# Tuning a nanobody against a DUF4440 protein

The target is a DUF4440 domain-containing protein from Siphonobacter, and the sequence used may be just one domain of it. The binding site spans strands, loops and helices, mixing hydrophobic and polar side chains.

Target sequence: MQVIEEILQHEERLRLAMIQSNVEMLDALVSDDVIVTDPAGYLLTKADDLAAHQSGQLRIESITPQEVKIKVLLETAIVFALMKLKVWVAEVAIEGLFRYTRVWHYSENRWQIVAAHISQAEEN

Starting nanobody: QVQLVESGGGLVRPGGSLRLSCAASGSTISFMHMGWYRQAPGKQRELVARISRGGSTNYADSVKGRFTISRDNAKNAVYLQMNSLKPEDTAVYYCNAEISYDVYAEYWGQGTQVTVSS

Computed backbone of the complex, before any changes:
């Protein structure tokens, strides 16, 4: 229960940091050795993931949680989030429903994301 | 709204070369993954080559060593250099663009015919 509350707080910090393009907070929440599978199936590094925010190309207008499930396994928490996003990538507007699986790991007295997978979900 | 227009297709003899071009408009391709796919009559569309926004390339086994994908972000264009063409390369070739971050969008060109025949 305490771990679930901590992870929900970290997920909210992440959500706000993404909307605000707060690279300093994103850097703190994401492990240096993270691996992210993007919707196109590419494996991205932390630098790749942060570069979109740093460049100003990615602007997230809103992230609205639809469904969140959390599994806790000792020092690991796995989040399954269905999110509705409104995003600008440069001048292209994208709105849709996306499934995020995020793996949080507790190490060095903190929680960080060590793996993620993003896929497009269908509405209805 | 991203639009993709292919050009450079045509009729060529076996062993010949063609260069396909894909001109993008509506946004810069600098943050997009780009690719070439092809479809022969009665077959499923298949990947030919892809190039990530970071420049990493991947090729279908059937074209490795013969085809080269490249991108020119300043010209907003993607190219497919096709050498040592074979009759089995005959297909409609499609340009593909993917915006892939926390979100996803995909765009396709209308295609250009490549015919490799004696």

Residues are numbered sequentially along each chain, not by an antibody scheme. All structures and outcomes here are computed, with nothing measured at the bench. Each round changes the running best, initially the starting nanobody, and is compared with it.

## Round 1: Ile51Arg, Ser52Thr, Ala105Leu

What do two changes in CDR2 and one in CDR3 do?

Prediction: They strongly destabilize the complex. Originally, Ser52 rests against the target's Tyr42, Ile51 grazes it, and Ala105 meets the target's Ile94. The variant has no reliable placement, and the three effects cannot be separated.

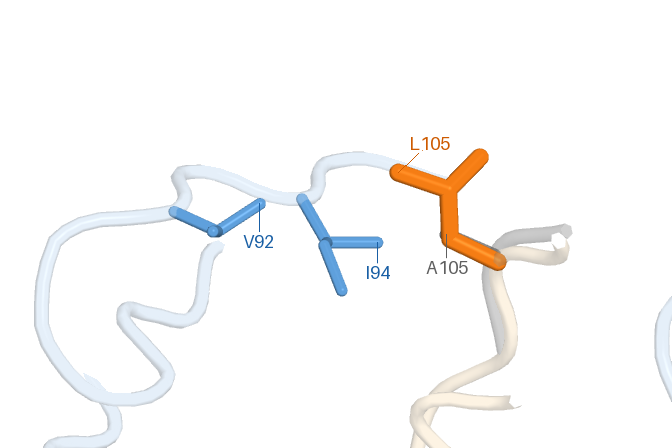
Ala105Leu near the target's Val92 and Ile94, with the old side chain gray, the new one orange and target residues blue. In every panel, a dashed line is a polar contact in that particular model; the discussion ignores those that don't recur across predictions.

## Round 2: His33Leu, Tyr104Met

How does trading two rings for aliphatic side chains play out?

Prediction: The complex is much less stable. His33 in CDR1 hydrogen-bonds to the target's Asp38 and contacts its Tyr42, while Tyr104 in CDR3 covers its Pro39 and Ala40. Leucine cannot make that bond and methionine lacks a flat face, so either could explain the now uncertain binding mode.

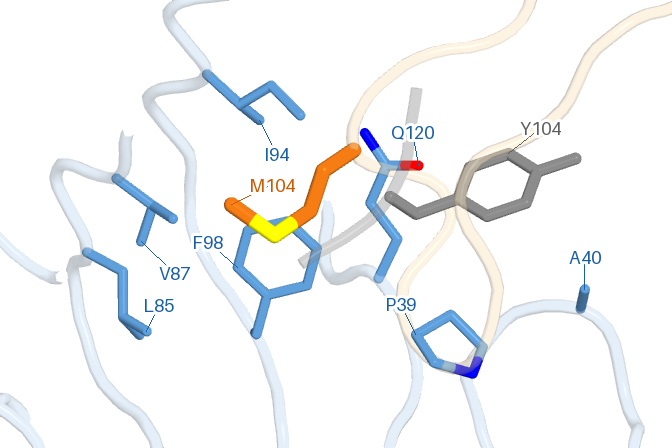
Tyr104Met, laid onto the earlier design's pose, with target residues including Pro39 and Ala40.

## Round 3: His33Phe, Arg50Ala, Ser100Thr

What if one residue changes in each CDR?

Prediction: The trio greatly destabilizes the complex. The original residues all hydrogen-bond to the target: His33 to Asp38, Arg50 to Tyr42 and the Ala40 backbone, and Ser100 to Asp38 and that same backbone. Removing much of this network may be why no clear pose emerges.

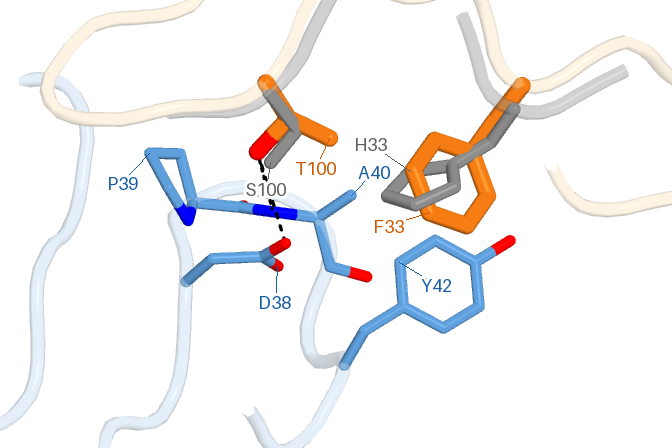
Ser100Thr and His33Phe beside the target's Asp38, Pro39, Ala40 and Tyr42.

## Round 4: Ile99Phe, Ser100Leu

How do two larger CDR3 side chains fare?

Prediction: Stability drops sharply, with no dependable pose. Ile99 normally lies against the target's Val89, Val92 and Ile94. Phenylalanine may crowd that patch, or leucine may be too bulky for Ser100's spot beside the target's Asp38.

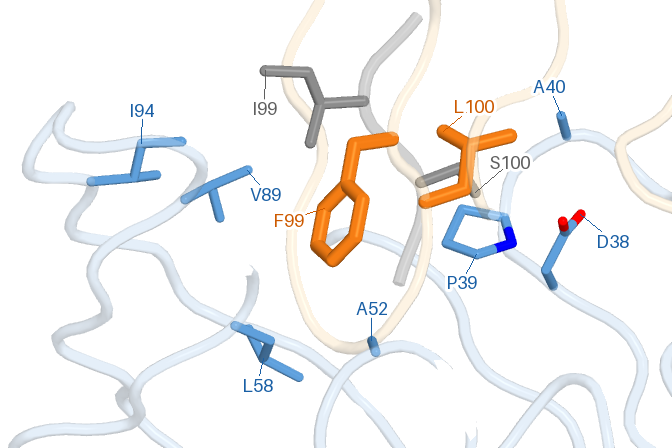
Ser100Leu and Ile99Phe with target residues including Asp38, Ala40, Val89 and Ile94.

## Round 5: Ser27Asn, Thr28Asp, Tyr107Lys

What comes of two CDR1 changes and a lysine ending CDR3?

Prediction: Stability is essentially unchanged. Asn27 skims the target's Glu91 and Val92, much as serine does. Position 28 has no lasting contact either way, and Lys107 gives up only a faint touch on the target's Val92. These positions seem peripheral, and the changes are not kept.

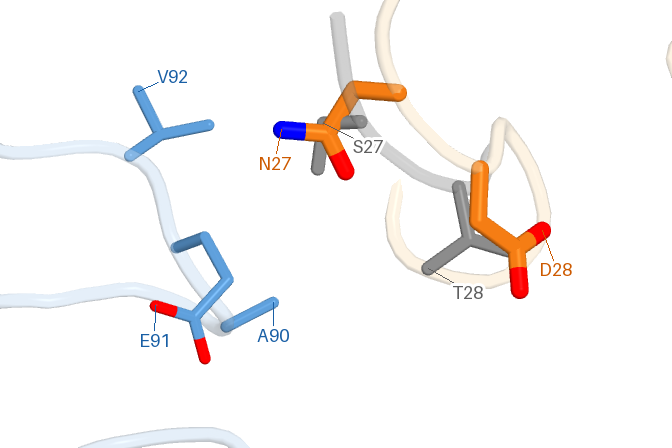
Ser27Asn and Thr28Asp near the target's Ala90, Glu91 and Val92.

## Round 6: Ile99Leu, Ser100Thr, Tyr104Gln

How does CDR3 respond to these three changes?

Prediction: They heavily destabilize the complex, leaving its arrangement unclear. Leucine reshapes the contact with the target's Val89, Val92 and Ile94, threonine adds a methyl near its Asp38, and glutamine removes the ring over its Pro39. Any could contribute.

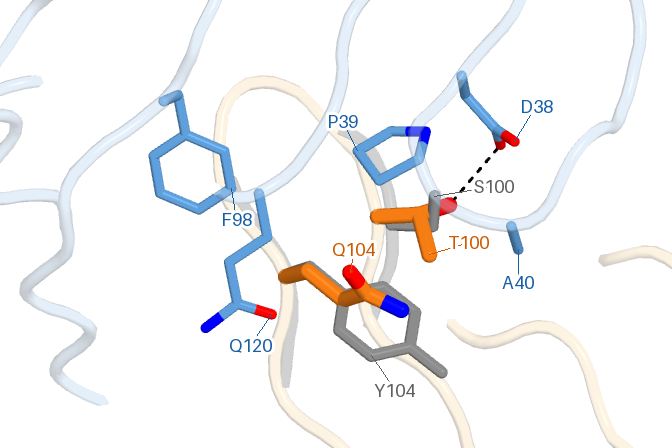
Tyr104Gln and Ser100Thr with target residues including Asp38, Pro39 and Ala40.

## Round 7: Arg53Asp

What does reversing a charge in CDR2 do?

Prediction: It destabilizes the complex. Arg53 only brushes the target's Asp38 and Leu44, yet the variant cannot be placed with confidence. Repulsion between the new aspartate and the target's Asp38 is a plausible cause.

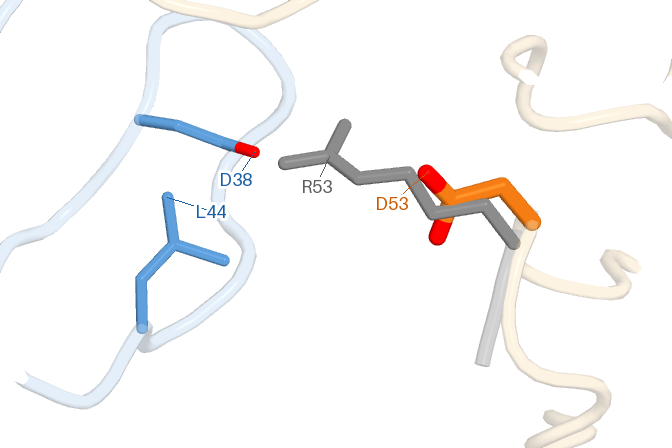
Arg53Asp beside the target's Asp38 and Leu44.

## Round 8: Ser52Gln, Ser100Ala

What happens when one serine grows and another shrinks?

Prediction: The complex is about as stable as before. Gln52 keeps the contact with the target's Tyr42. Ala100 loses serine's hydrogen bonds but nestles against the target's Asp38, Pro39 and Ala40, suggesting that small size matters more here than the hydroxyl. Neither change is carried forward.

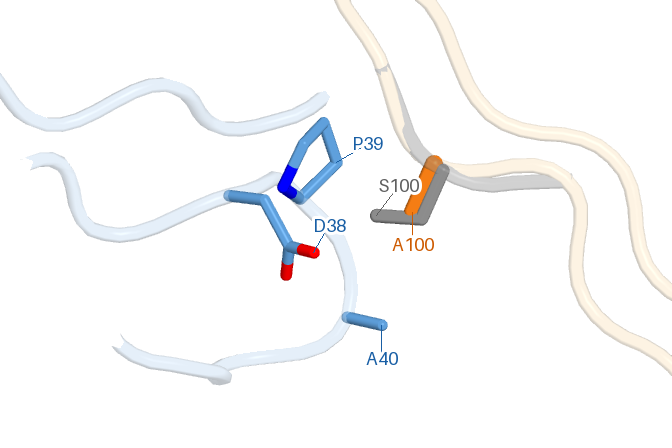
Ser100Ala with the target's Asp38, Pro39 and Ala40.

## Round 9: Gly26Ser, Val103Ile, Tyr104Trp

What follows from enlarging one CDR1 residue and two in CDR3?

Prediction: The complex is strongly destabilized. In the running best, Gly26 lightly touches the target's Glu91, Val103 sits among its Leu85, Val87, Ile94 and Phe98, and Tyr104 covers its Pro39. Tryptophan might fit poorly, but without a trustworthy pose the cause stays open.

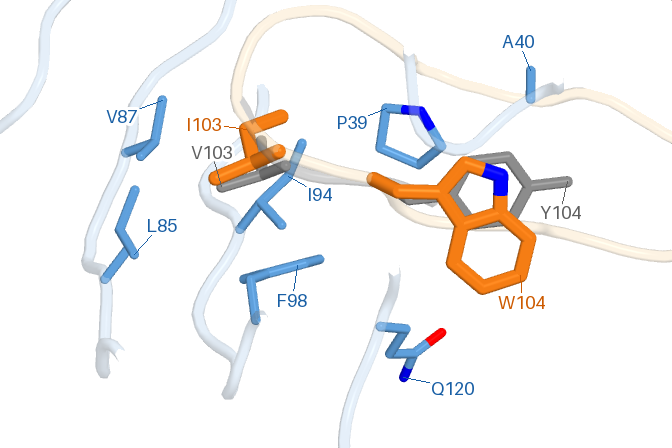
Val103Ile and Tyr104Trp with target residues including Pro39, Leu85, Val87 and Phe98.

## Round 10: Ser100Arg

What does a long, positive side chain do at this CDR3 position?

Prediction: This single change greatly destabilizes the complex. Arginine could in principle pair with the target's Asp38, but no convincing pose forms. The space serine occupies against the target's Ala40 is probably too tight, consistent with alanine being tolerated.

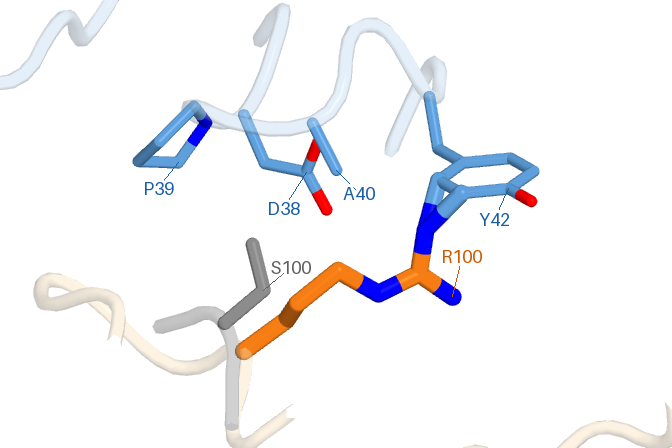
Ser100Arg near the target's Asp38, Pro39, Ala40 and Tyr42.

## Round 11: Thr28Lys, Val103Ile

How does isoleucine at 103 fare alongside a CDR1 lysine?

Prediction: Stability holds roughly level, so neither change is kept. Lys28 stays clear of the target, and Ile103 touches the same four hydrophobic residues as valine. Round 9's loss therefore more likely involves its other changes.

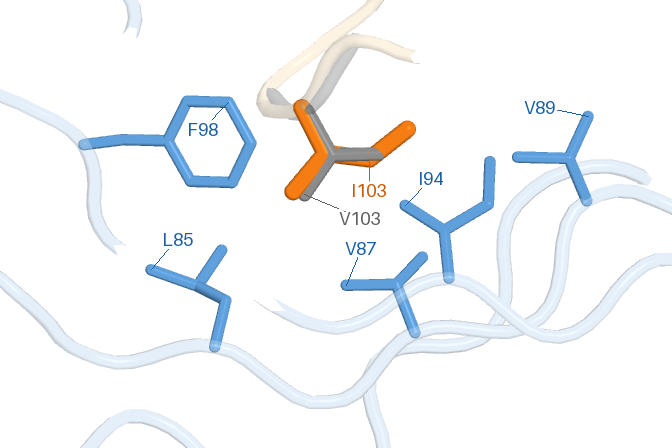
Val103Ile among the target's Leu85, Val87, Val89, Ile94 and Phe98.

## Round 12: Tyr104Leu

What if leucine replaces this CDR3 tyrosine?

Prediction: The complex is destabilized, and the nanobody's position becomes uncertain. Tyrosine's flat ring probably suits the target's Pro39 and Ala40 better than a branched chain. Methionine, glutamine and tryptophan also appear only in weaker variants, though always with other changes.

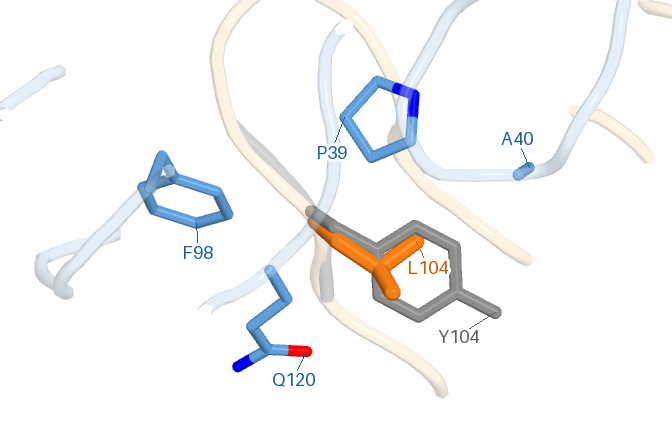
Tyr104Leu with the target's Pro39, Ala40, Phe98 and Gln120.

## Round 13: Phe31Trp, Tyr101Phe, Val103Phe

What do three aromatic changes across CDR1 and CDR3 bring?

Prediction: They stabilize the complex and become the running best. Phe103 retains valine's partners and also reaches the target's Leu58 and Val89, apparently filling the hydrophobic pocket more fully. Trp31 keeps the target's Gln57 and exchanges its Ala90 for Ser55 and Val89. Phe101 still touches the target's Ala52 but leaves its Val89.

The gain belongs to the set, and comes despite lost contacts, including the bond from His33 to the target's Asp38.

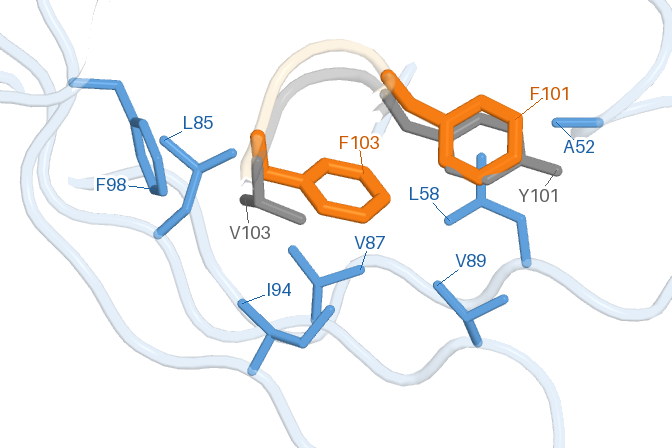
Val103Phe and Tyr101Phe with target residues including Ala52, Leu58, Val89 and Phe98.

## Round 14: Gly26Phe

What does a ring in place of this CDR1 glycine do?

Prediction: It stabilizes the complex and joins the running best. Phe26 leans on the target's Glu91, which glycine scarcely reaches. Trp31 also gains contacts with the target's Ala52 and Leu58 and a hydrogen bond to its Gln57, while Tyr104 loses touch with its Ala40. Some of the benefit may come from CDR1 settling differently.

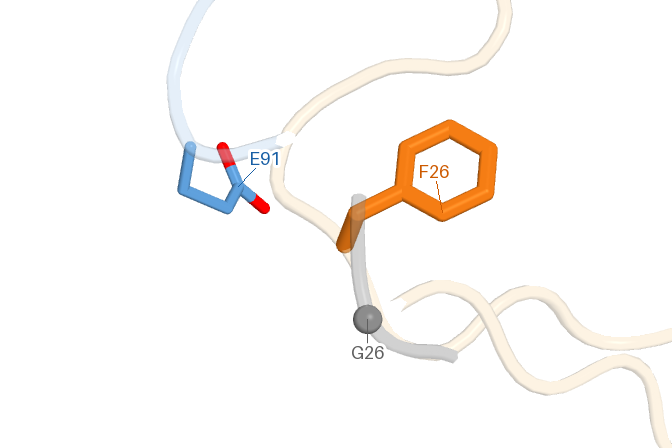
Gly26Phe beside the target's Glu91.

## Round 15: Trp31Tyr, Phe103Val

How do smaller side chains at 31 and 103 compare?

Prediction: They markedly destabilize the complex and are dropped. Tyr31 touches the target's Ala90 but loses its Ala52, Leu58 and the Gln57 hydrogen bond. Val103 no longer reaches the target's Leu58 or Val89. Although Ile99 and Phe101 pick up Val89, the pair's bulk around Leu58 appears hard to replace.

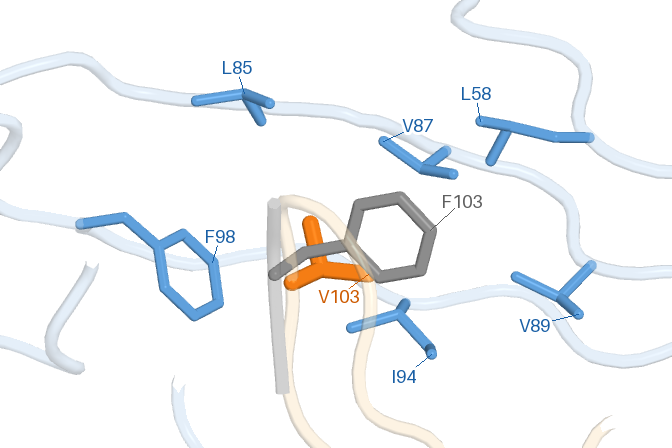
Phe103Val with target residues including Leu58, Val87, Val89 and Phe98.

## Round 16: Glu98Val, Asp102Tyr

What happens when CDR3 gives up two negative charges?

Prediction: The complex is stabilized, and both changes enter the running best. Asp102 sits near the target's like-charged Asp49, whereas Tyr102 hydrogen-bonds to that residue and to the target's His53. It also gains the target's Ile60, loses its Ile118, and keeps both the Met18 contact and a backbone bond to the target's Tyr100. Position 98 only grazes the target's Ala40 either way, so tyrosine is the likelier contributor, though it is not tested alone.

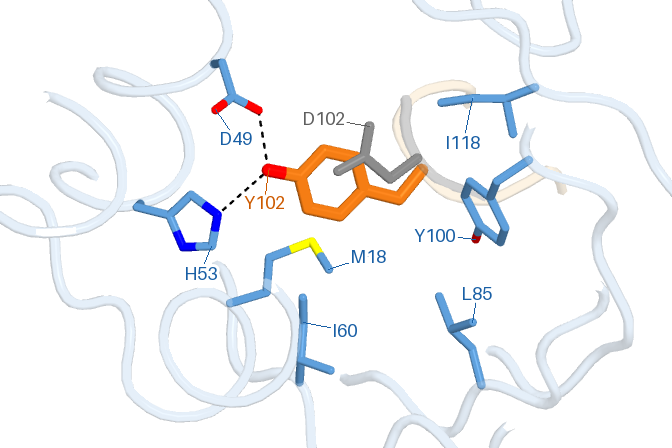
Asp102Tyr with target residues including Met18, Asp49, His53 and Ile60.

## The final design

The overall best carries Gly26Phe, Phe31Trp, Glu98Val, Tyr101Phe, Asp102Tyr and Val103Phe. Its complex is predicted to be far more stable than the starting one, with a confidently modelled interface.

Final nanobody: QVQLVESGGGLVRPGGSLRLSCAASFSTISWMHMGWYRQAPGKQRELVARISRGGSTNYADSVKGRFTISRDNAKNAVYLQMNSLKPEDTAVYYCNAVISFYFYAEYWGQGTQVTVSS

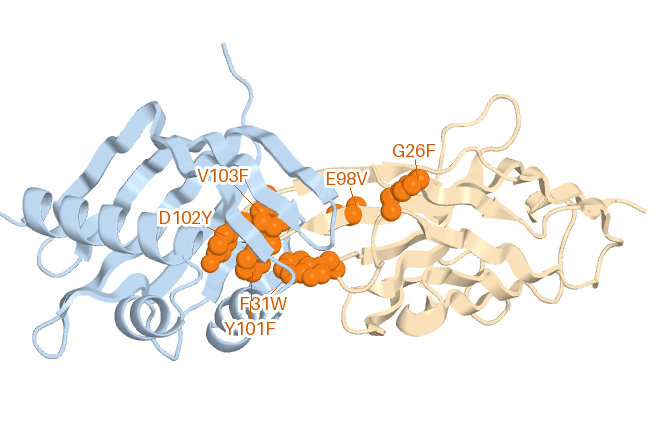
The final complex, with the target pale blue, the binder pale orange and side chains that differ from the start as orange spheres.

## What this target wants

The predictions favor an aromatic-rich CDR3, supported by CDR1. Binder Phe103 fills the pocket formed by the target's Leu58, Leu85, Val87, Val89, Ile94 and Phe98, with Trp31, Phe101 and Ile99 covering nearby hydrophobic surface. Tyr102 offers a ring and a hydroxyl to the target's Asp49 and His53. Phenylalanine at binder position 26 also helps, though its direct contact does not persist in the final model.

Beside the target's Asp38, Pro39 and Ala40, the predictions favor serine or alanine at binder position 100 and tyrosine at 104. They argue against bulk at 100, aspartate at 53 and probably at 102, shrinking 31 and 103 together, and stripping several polar contacts around the target's Asp38 and Tyr42 at once.